The binder covered an acidic surface of helices and an adjoining loop, studded with exposed hydrophobic side chains, on a colicin D immunity protein domain-containing protein from Sporomusaceae. All structures and binding outcomes described here were computed, and none was measured.

Target sequence: MTAAAEKLKAICLDFLNQKIDLFDYLEAFAETYAEVEDALNDEEYEVFDQISEDNGMAIFADAEYDADFALSEEELREQVAQHLAALG

Starting design, an antibody Fv: VH: EVQLVQSGAEVKKPGDSLKISCKGSGYRFKFYATGWVRQKPGKGLEWMGIIRPLFFEKRYSPSSLGQVSISVDKSISTAYLQWSSLKASDTAMYYCARSQYFKKGGYYWLLIEYWGQGTLVTVSS VL: QSVLTQPPSVSAAPGQKVTISCSGSNSNIGSNYVSWYQQLPETAPKLLIYENSKRPSGIPDRFSGSKSGTSATLGITGLQTGDEADYYCGTWDRSLGGYVFGTGTKVTVL

Predicted starting complex, target first:
Amino acid sequence: MTAAAEKLKAICLDFLNQKIDLFDYLEAFAETYAEVEDALNDEEYEVFDQISEDNGMAIFADAEYDADFALSEEELREQVAQHLAALG
Amino acid sequence: EVQLVQSGAEVKKPGDSLKISCKGSGYRFKFYATGWVRQKPGKGLEWMGIIRPLFFEKRYSPSSLGQVSISVDKSISTAYLQWSSLKASDTAMYYCARSQYFKKGGYYWLLIEYWGQGTLVTVSS
Amino acid sequence: QSVLTQPPSVSAAPGQKVTISCSGSNSNIGSNYVSWYQQLPETAPKLLIYENSKRPSGIPDRFSGSKSGTSATLGITGLQTGDEADYYCGTWDRSLGGYVFGTGTKVTVL
């Protein structure tokens, strides 16, 4: 696994283990991904690009809207865990 | 309470530059998209584009691309719409709006949730 | 060139029902969620319907939305004078790579 992927995985694990809250996770992942994206290999890029897309859907878990496209924090954790498992 | 408060009305001449603002409050501004919509006098709504601060992403409508610039200052929760050289045809009401925007698998979704009060821009000689 | 076409106006007496059509294509209504917006005179638009048929908090159930194929419909029952406004559909268009609004419909209460 590349050093870039290890940085992103560490942020994801902190979120899965509830060491950081949702919004701190979303910000940390987005900033790190923008910094290291070009250093990912193709397999790693596909996994973390999918996580980035799911993160975008979790921002909109607003109680005022029952939006089908939104992910709850719990649903996001499930998706992140599934995608990380694809890295082996 | 979610609020978007826009800068005041502008009376300008063709060739003038202009930057209008939209300040969001009552929500985590950098995590939400902010869009711009114009309405020319007596006409309907026209989407101009959107900015997503967290994802470092902008998108313009075909008619707005190269005609205006959308930007944000996250430190003061403010989005901007900017012209380098106004035309008389830019006379319109300009609305900003908090939007939910995401993409997955090549598909895009946009929900325009909360609207600012509008900024009237009048461009005449 | 309008991508989403609506009738220019509809009218009915108080208490009656009106429907507003929004005609699009596979690149927009056919493949994306439709929203509806209400613009009262001299005011900013307001979200009325999202995800084809859902109402935000505070929107009464006499407003309804539906979608079939490449067309969407807004229904207003129990028409009131306070419903006099312009109504717009809106959705993402894959071919244009952007959001599009319908041509707008003025509702008049007789």
């Amino acid at each position: 696994m590349t050093a870039a992927a290890e940085k992103l995985k560490a942020i994801c694990l902190d979120f899965l283990n509830q060491k950081i809250d949702l919004f701190d996770y979303l910000e940390a992942f987005a900033e790190t991904y923008a910094e290291v994206e070009d250093a990912l290999n193709d397999e790693e890029y596909e996994v973390f690009d999918q996580i980035s897309e799911d993160n975008g859907m979790a921002i909109f878990a607003d109680a005022e809207y029952d939006a089908d496209f939104a992910l709850s924090e719990e649903e996001l954790r499930e998706q992140v865990a599934q995608h990380l498992a694809a890295l082996g | 309470e979610v609020q978007l408060v826009q800068s005041g009305a502008e009376v300008k001449k063709p060739g003038d530059s202009l930057k209008i603002s939209c300040k969001g409050s009552g929500y985590r501004f950098k995590f939400y998209a902010t869009g711009w919509v114009r309405q020319k006098p007596g006409k309907g709504l026209e989407w101009m584009g959107i900015i997503r601060p967290l994802f470092f992403e902008k998108r313009y409508s075909p008619s707005s691309l190269g005609q205006v610039s959308i930007s944000v200052d996250k430190s003061i929760s403010t989005a901007y719409l900017q012209w380098s050289s106004l035309k008389a045809s830019d006379t319109a009401m300009y609305y900003c709006a908090r939007s939910q925007y995401f993409k997955k698998g090549g598909y895009y979704w946009l929900l325009i949730e909360y609207w600012g009060q509008g900024t009237l821009v009048t461009v005449s000689s | 060139q309008s991508v989403l076409t609506q009738p220019p106006s509809v009218s009915a007496a108080p208490g009656q029902k009106v429907t507003i059509s929004c005609s699009g294509s596979n690149s927009n209504i056919g493949s994306n969620y439709v929203s509806w917006y209400q613009q009262l005179p001299e005011t900013a638009p307001k979200l009325l319907i999202y995800e084809n048929s859902k109402r935000p908090s505070g929107i009464p159930d006499r407003f309804s939305g539906s979608k079939s194929g490449t067309s969407a419909t807004l229904g207003i029952t129990g028409l009131q004078t306070g419903d006099e406004a312009d109504y717009y559909c809106g959705t993402w268009d894959r071919s244009l790579g952007g959001y599009v609004f319908g041509t707008g419909t003025k509702v008049t209460v007789l």

Numbering runs sequentially along each chain. Binder residues carry the prefix VH or VL, and residues without one belong to the target.

At the start, CDR-H1 and CDR-H2 lay against the helical surface around F23, L26, E27, A30 and I59. CDR-H3 covered M57, F60, Y65 and F69, and VL met the loop from Y65 to F69. Each variant was built on the running best, initially the starting design, and compared with it.

With VH K30L and VH Q100Y introduced, the predicted affinity held steady. In CDR-H1, leucine stayed against E27 but gave up the lysine's salt bridge to it. In CDR-H3, tyrosine extended the glutamine's contact with F60 to I59 and A63. Either both effects were small or they offset each other, and neither change was kept.

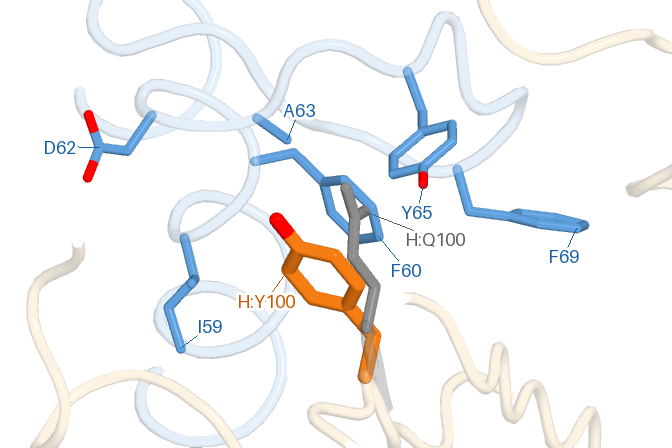
VH Q100Y near I59, F60 and A63, with the old side chain in gray, the new one in orange and target residues in blue. These views use one predicted model apiece and draw its polar contacts as dashes; the text follows the consensus of the predictions, so the two can differ.

For the VH F31I variant, the computed strength of binding shrank. The CDR-H1 phenylalanine had rested on F23 and L26, and isoleucine reached both, along with I59. The contacts alone did not explain the loss, though a flat ring may have fitted against F23 better than a branched side chain.

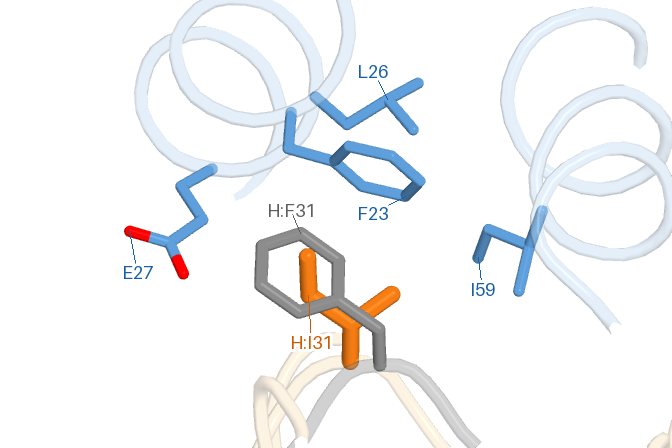
VH F31I beside F23, L26 and I59.

In the modelling, VL Y50F with VL S57T appeared to be neutral for binding and was not kept. At framework position VL 50, phenylalanine still lay against Y65 but lacked the hydroxyl that had hydrogen bonded to the D66 backbone, which suggested that this bond was dispensable. VL 57, in CDR-L2, had no lasting contact with the target as either residue.

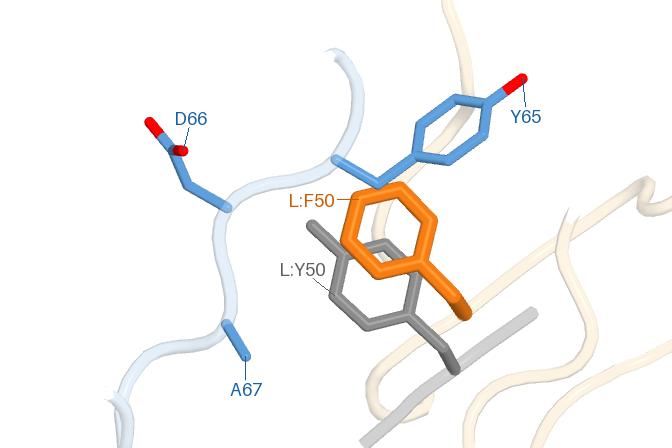
VL Y50F with Y65, D66 and A67.

The variant carrying VL E51R and VL K54Y was expected to bind as well as the running best, which stayed in place. In CDR-L2, arginine turned a close approach of like charges at D68 into a salt bridge. However, the glutamate's contacts with A67, F69 and the D68 backbone disappeared, as did the lysine's bonds to D68 and the D66 backbone. Those losses may have cancelled the better charge pairing.

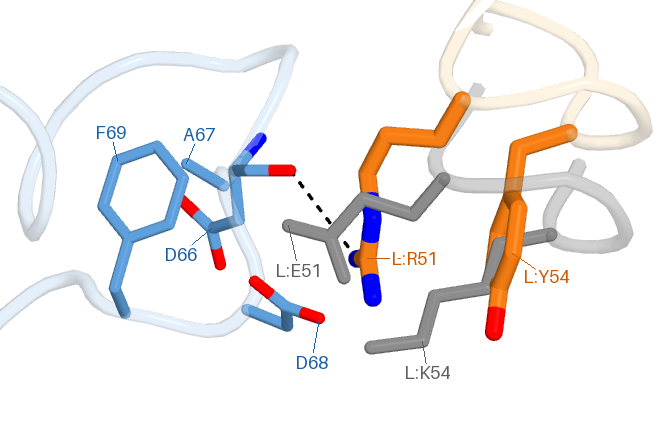
VL E51R and VL K54Y along the loop from D66 to F69.

According to the prediction, the VH Q100W variant bound no differently from the running best. The indole spanned F60, A63 and Y65, where glutamine had met only F60. Covering more of this patch was apparently not enough in itself, and glutamine stayed.

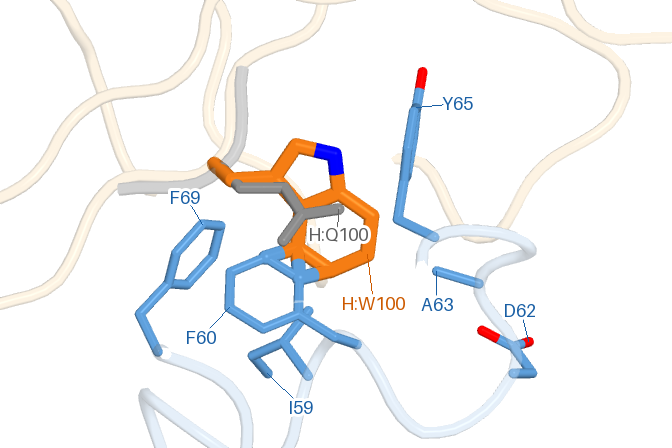
VH Q100W among F60, A63 and Y65.

It seemed from the model that the variant with VH Q100Y and VL Y50H bound about as strongly as the running best. This time the new tyrosine leaned on I59 instead of F60, while histidine held the Y65 contact without the hydrogen bond to D66. Both positions appeared to tolerate these rings, but neither change was carried forward.

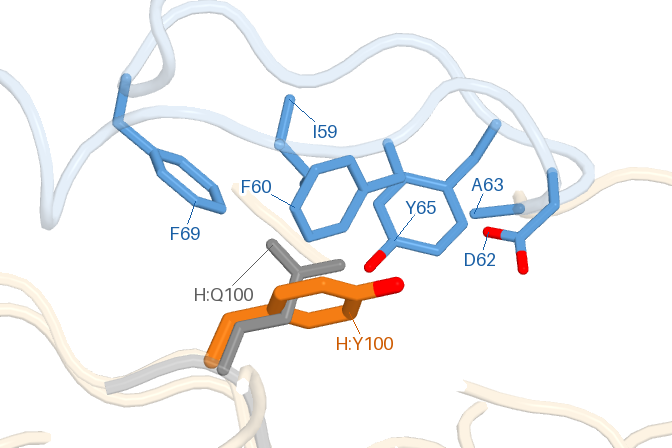
VH Q100Y with I59, F60 and Y65.

With VH R28D and VH K104I introduced, the predicted affinity fell sharply. In CDR-H1, aspartate lost the arginine's contact with F23. In CDR-H3, isoleucine met F69 in place of the lysine's contact with M57 and salt bridge to D54. Together the changes made the binder markedly more negative opposite an acidic surface, a plausible cause, although their separate shares were unknown.

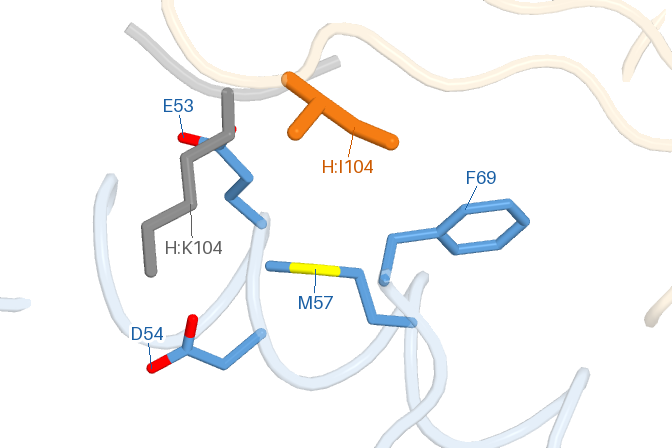
VH K104I near D54, M57 and F69.

For the variant with VH K103N and VH E113V, both in CDR-H3, the computed strength of binding persisted. VH 103 only grazed E53 as either residue, and valine sat against Y65 as the glutamate had. Contacts and net charge were essentially unaltered, which fitted the outcome. The pair was not kept.

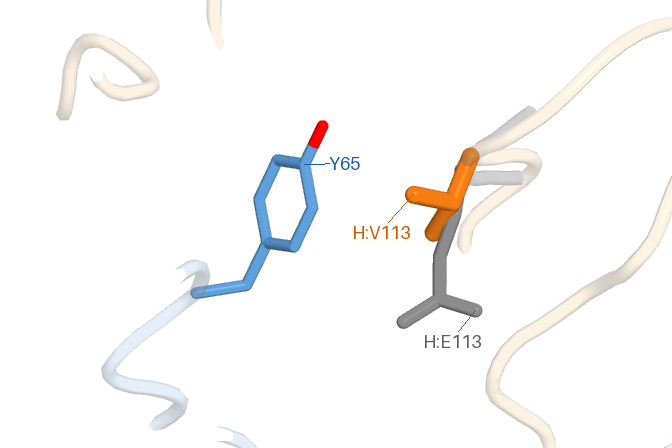
VH E113V next to Y65.

In the calculation, VH F55K with VL K54R appeared to compromise binding. The CDR-H2 phenylalanine had lain over G56 and I59, whereas lysine merely brushed S52 and E53. The VL arginine retained the hydrogen bond to the D66 backbone and moved the salt bridge from D68 to D66. Lost hydrophobic contact seemed the likelier cause, but the changes were not separated.

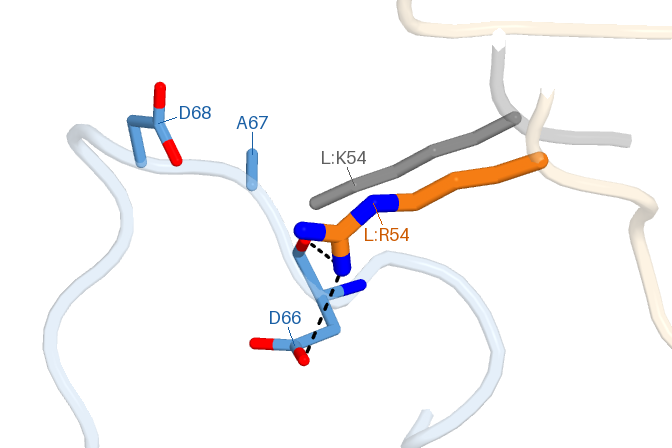
VL K54R beside D66, A67 and D68.

The variant with VH F31W and VL Y50I was expected to bind less tightly than the running best. Tryptophan held on to F23 and L26 and added F60, but VH Q100 lost F60 and VH F55 lost I59. Isoleucine scarcely reached Y65 and made no bond to D66. Crowding by the larger ring, removal of the ring against Y65, or both could have been responsible.

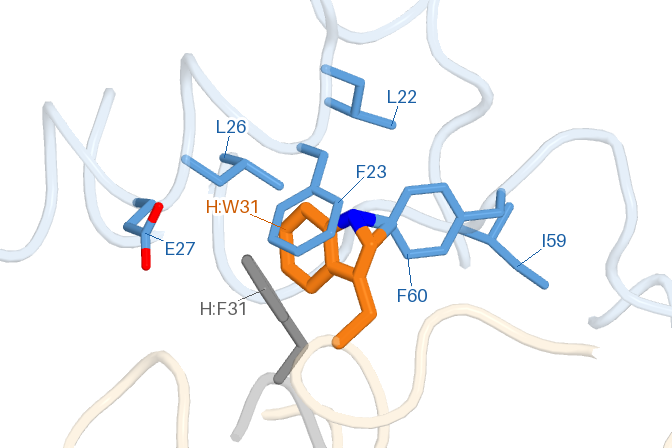
VH F31W with F23, L26 and F60.

According to the prediction, the VH F102Y variant bound no differently from the running best. This CDR-H3 ring stayed on M57 and F69 while exchanging F60 for G56. The site seemed to have room for a hydroxyl but offered it no evident hydrogen bond, and phenylalanine stayed.

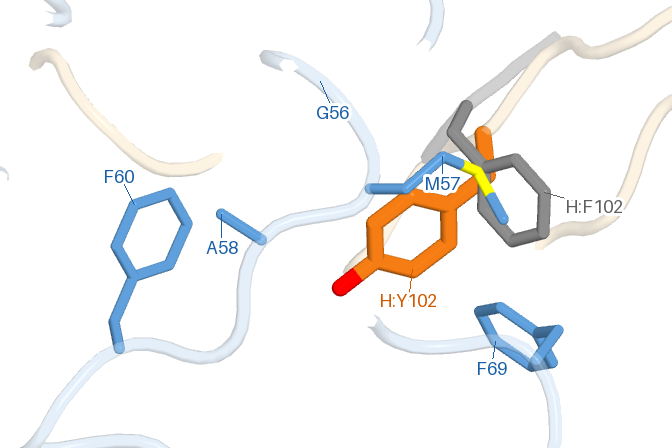
VH F102Y among G56, M57, F60 and F69.

It seemed from the model that the VH F102W variant bound about as strongly as the running best. Tryptophan retained M57 and F60 and traded F69 for A67, while VH W109 picked up F69. The position apparently accepted aromatic rings of different sizes, and the change was not adopted.

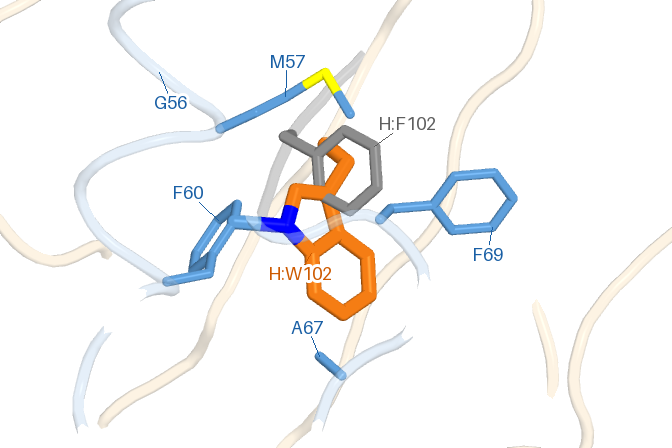
VH F102W near M57, F60, A67 and F69.

With VH Q100F and VH Y107W introduced, the predicted affinity rose, and this variant became the running best. Phenylalanine added A63 and Y65 to the glutamine's contact with F60. Further along CDR-H3, tryptophan reached F69 where tyrosine had made no stable contact, and VH W109 also met F69. Broader burial of this hydrophobic patch was a reasonable explanation. Neither change could be credited alone, especially as VH Q100W had reached the same residues as the phenylalanine without benefit.

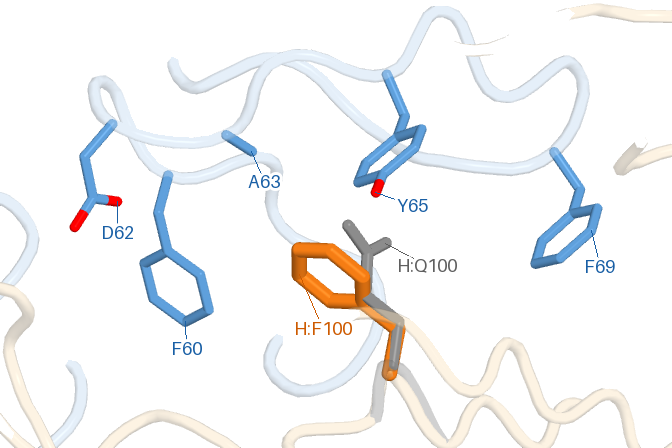
VH Q100F with F60, A63 and Y65.

For the VH K103L variant, the computed strength of binding shrank. Lysine had skimmed E53 and M57, leucine skimmed only E53, and neighbouring VH F102 lost G56. Such faint contacts explained little. The lysine may have offered longer-range attraction to the acidic surface, a loss that would have been balanced when VH K103N came with the removal of a glutamate.

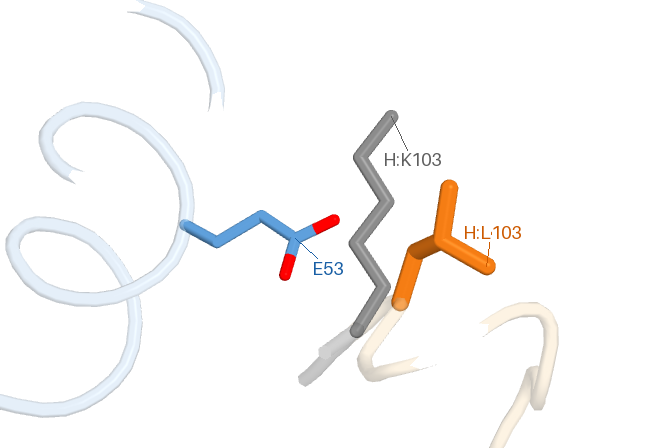
VH K103L next to E53.

In the modelling, VH F55I with VL K54L appeared to compromise binding. Isoleucine left G56 and came only marginally within reach of A30. Leucine could form neither the lysine's salt bridge to D68 nor its hydrogen bond to the D66 backbone. Either change could have mattered, though this result and the earlier one with VH F55K both fitted a preference for the ring.

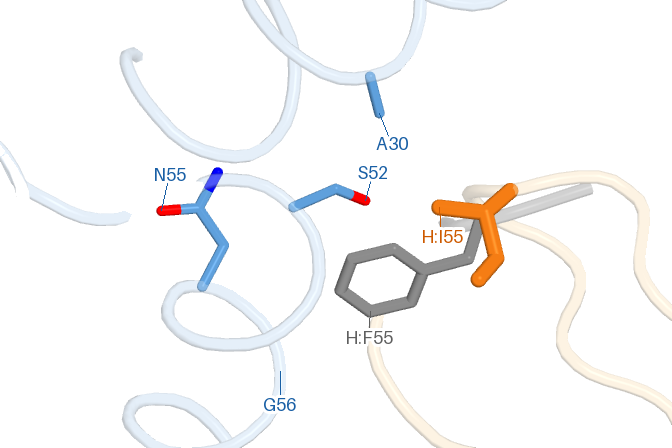
VH F55I with A30, S52 and G56.

The VH R52H variant was expected to bind more tightly than the running best, and took its place. The CDR-H2 arginine had only grazed G56, and histidine made no persistent contact. Around it, VH F55 shifted from G56 to A30, VH F31 gained I59 and VH Y32 gained A63, while VH F102 lost G56 and VH K104 lost its salt bridge to D54. The benefit was probably indirect, with a shorter side chain perhaps letting nearby loops settle differently.

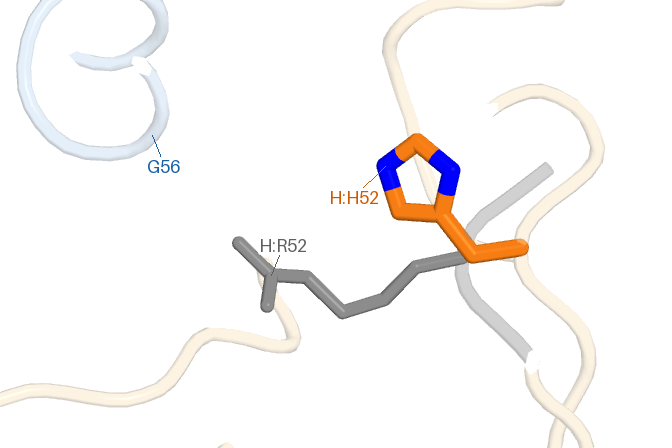
VH R52H and G56.

According to the prediction, the VL Y33G variant bound worse than the running best. By this stage the CDR-L1 tyrosine hydrogen bonded to D68 and lay against both D68 and F69. Glycine offered none of this, and VL E51 also ceased to rest against D68. The tyrosine probably helped hold this end of the target loop.

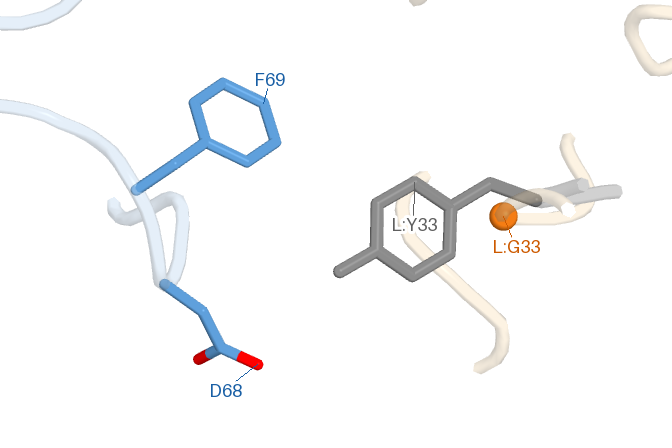
VL Y33G beside D68 and F69.

It seemed from the model that the VH L54D variant bound far less strongly than the running best. The CDR-H2 leucine had nestled against E27 and A30. The variant could not be placed reliably on the target, so its contacts were unknown. A carboxylate here would probably have sacrificed nonpolar contact and been repelled by E27 and E31.

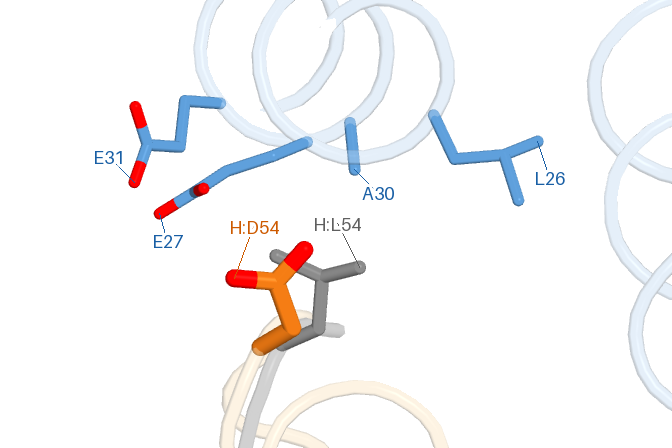
VH L54D laid onto the earlier design's pose, with L26, E27, A30 and E31.

The best design overall carried VH R52H, VH Q100F and VH Y107W, with VL unchanged. It was predicted to bind better than the starting design, and its interface was modelled with confidence.

Final design: VH: EVQLVQSGAEVKKPGDSLKISCKGSGYRFKFYATGWVRQKPGKGLEWMGIIHPLFFEKRYSPSSLGQVSISVDKSISTAYLQWSSLKASDTAMYYCARSFYFKKGGWYWLLIEYWGQGTLVTVSS VL: QSVLTQPPSVSAAPGQKVTISCSGSNSNIGSNYVSWYQQLPETAPKLLIYENSKRPSGIPDRFSGSKSGTSATLGITGLQTGDEADYYCGTWDRSLGGYVFGTGTKVTVL

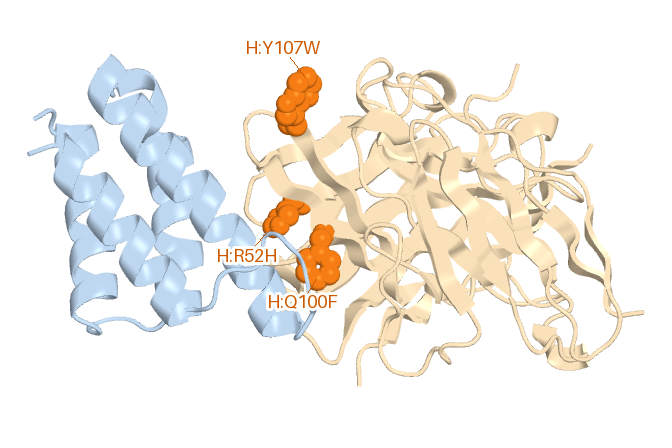
The final complex, with the target in pale blue, the binder in pale orange and the side chains that differ from the start as orange spheres.

Taken together, the predictions favored aromatic CDR-H3 side chains over the target's M57, F60, A63, Y65 and F69. Phenylalanine at VH 100 paired with tryptophan at VH 107 did best, and VH 102 accepted phenylalanine, tyrosine or tryptophan. On the helix bearing F23, L26 and A30, they favored phenylalanine at VH 31, leucine at VH 54 and probably phenylalanine at VH 55, with histidine rather than arginine at nearby VH 52. Along the target loop, they favored tyrosine at VL 33 against D68 and F69 and, less certainly, a ring at VL 50 against Y65 and a positive side chain near D68.

The changes to avoid were chiefly those that brought negative charge toward this acidic surface, since both large predicted losses involved a new aspartate, one of them alongside the removal of VH K104. Leucine in place of VH K103 was also disfavored, as were variants that replaced a contacting ring with a non-aromatic residue. An extra contact or a new salt bridge did not in itself signal tighter predicted binding.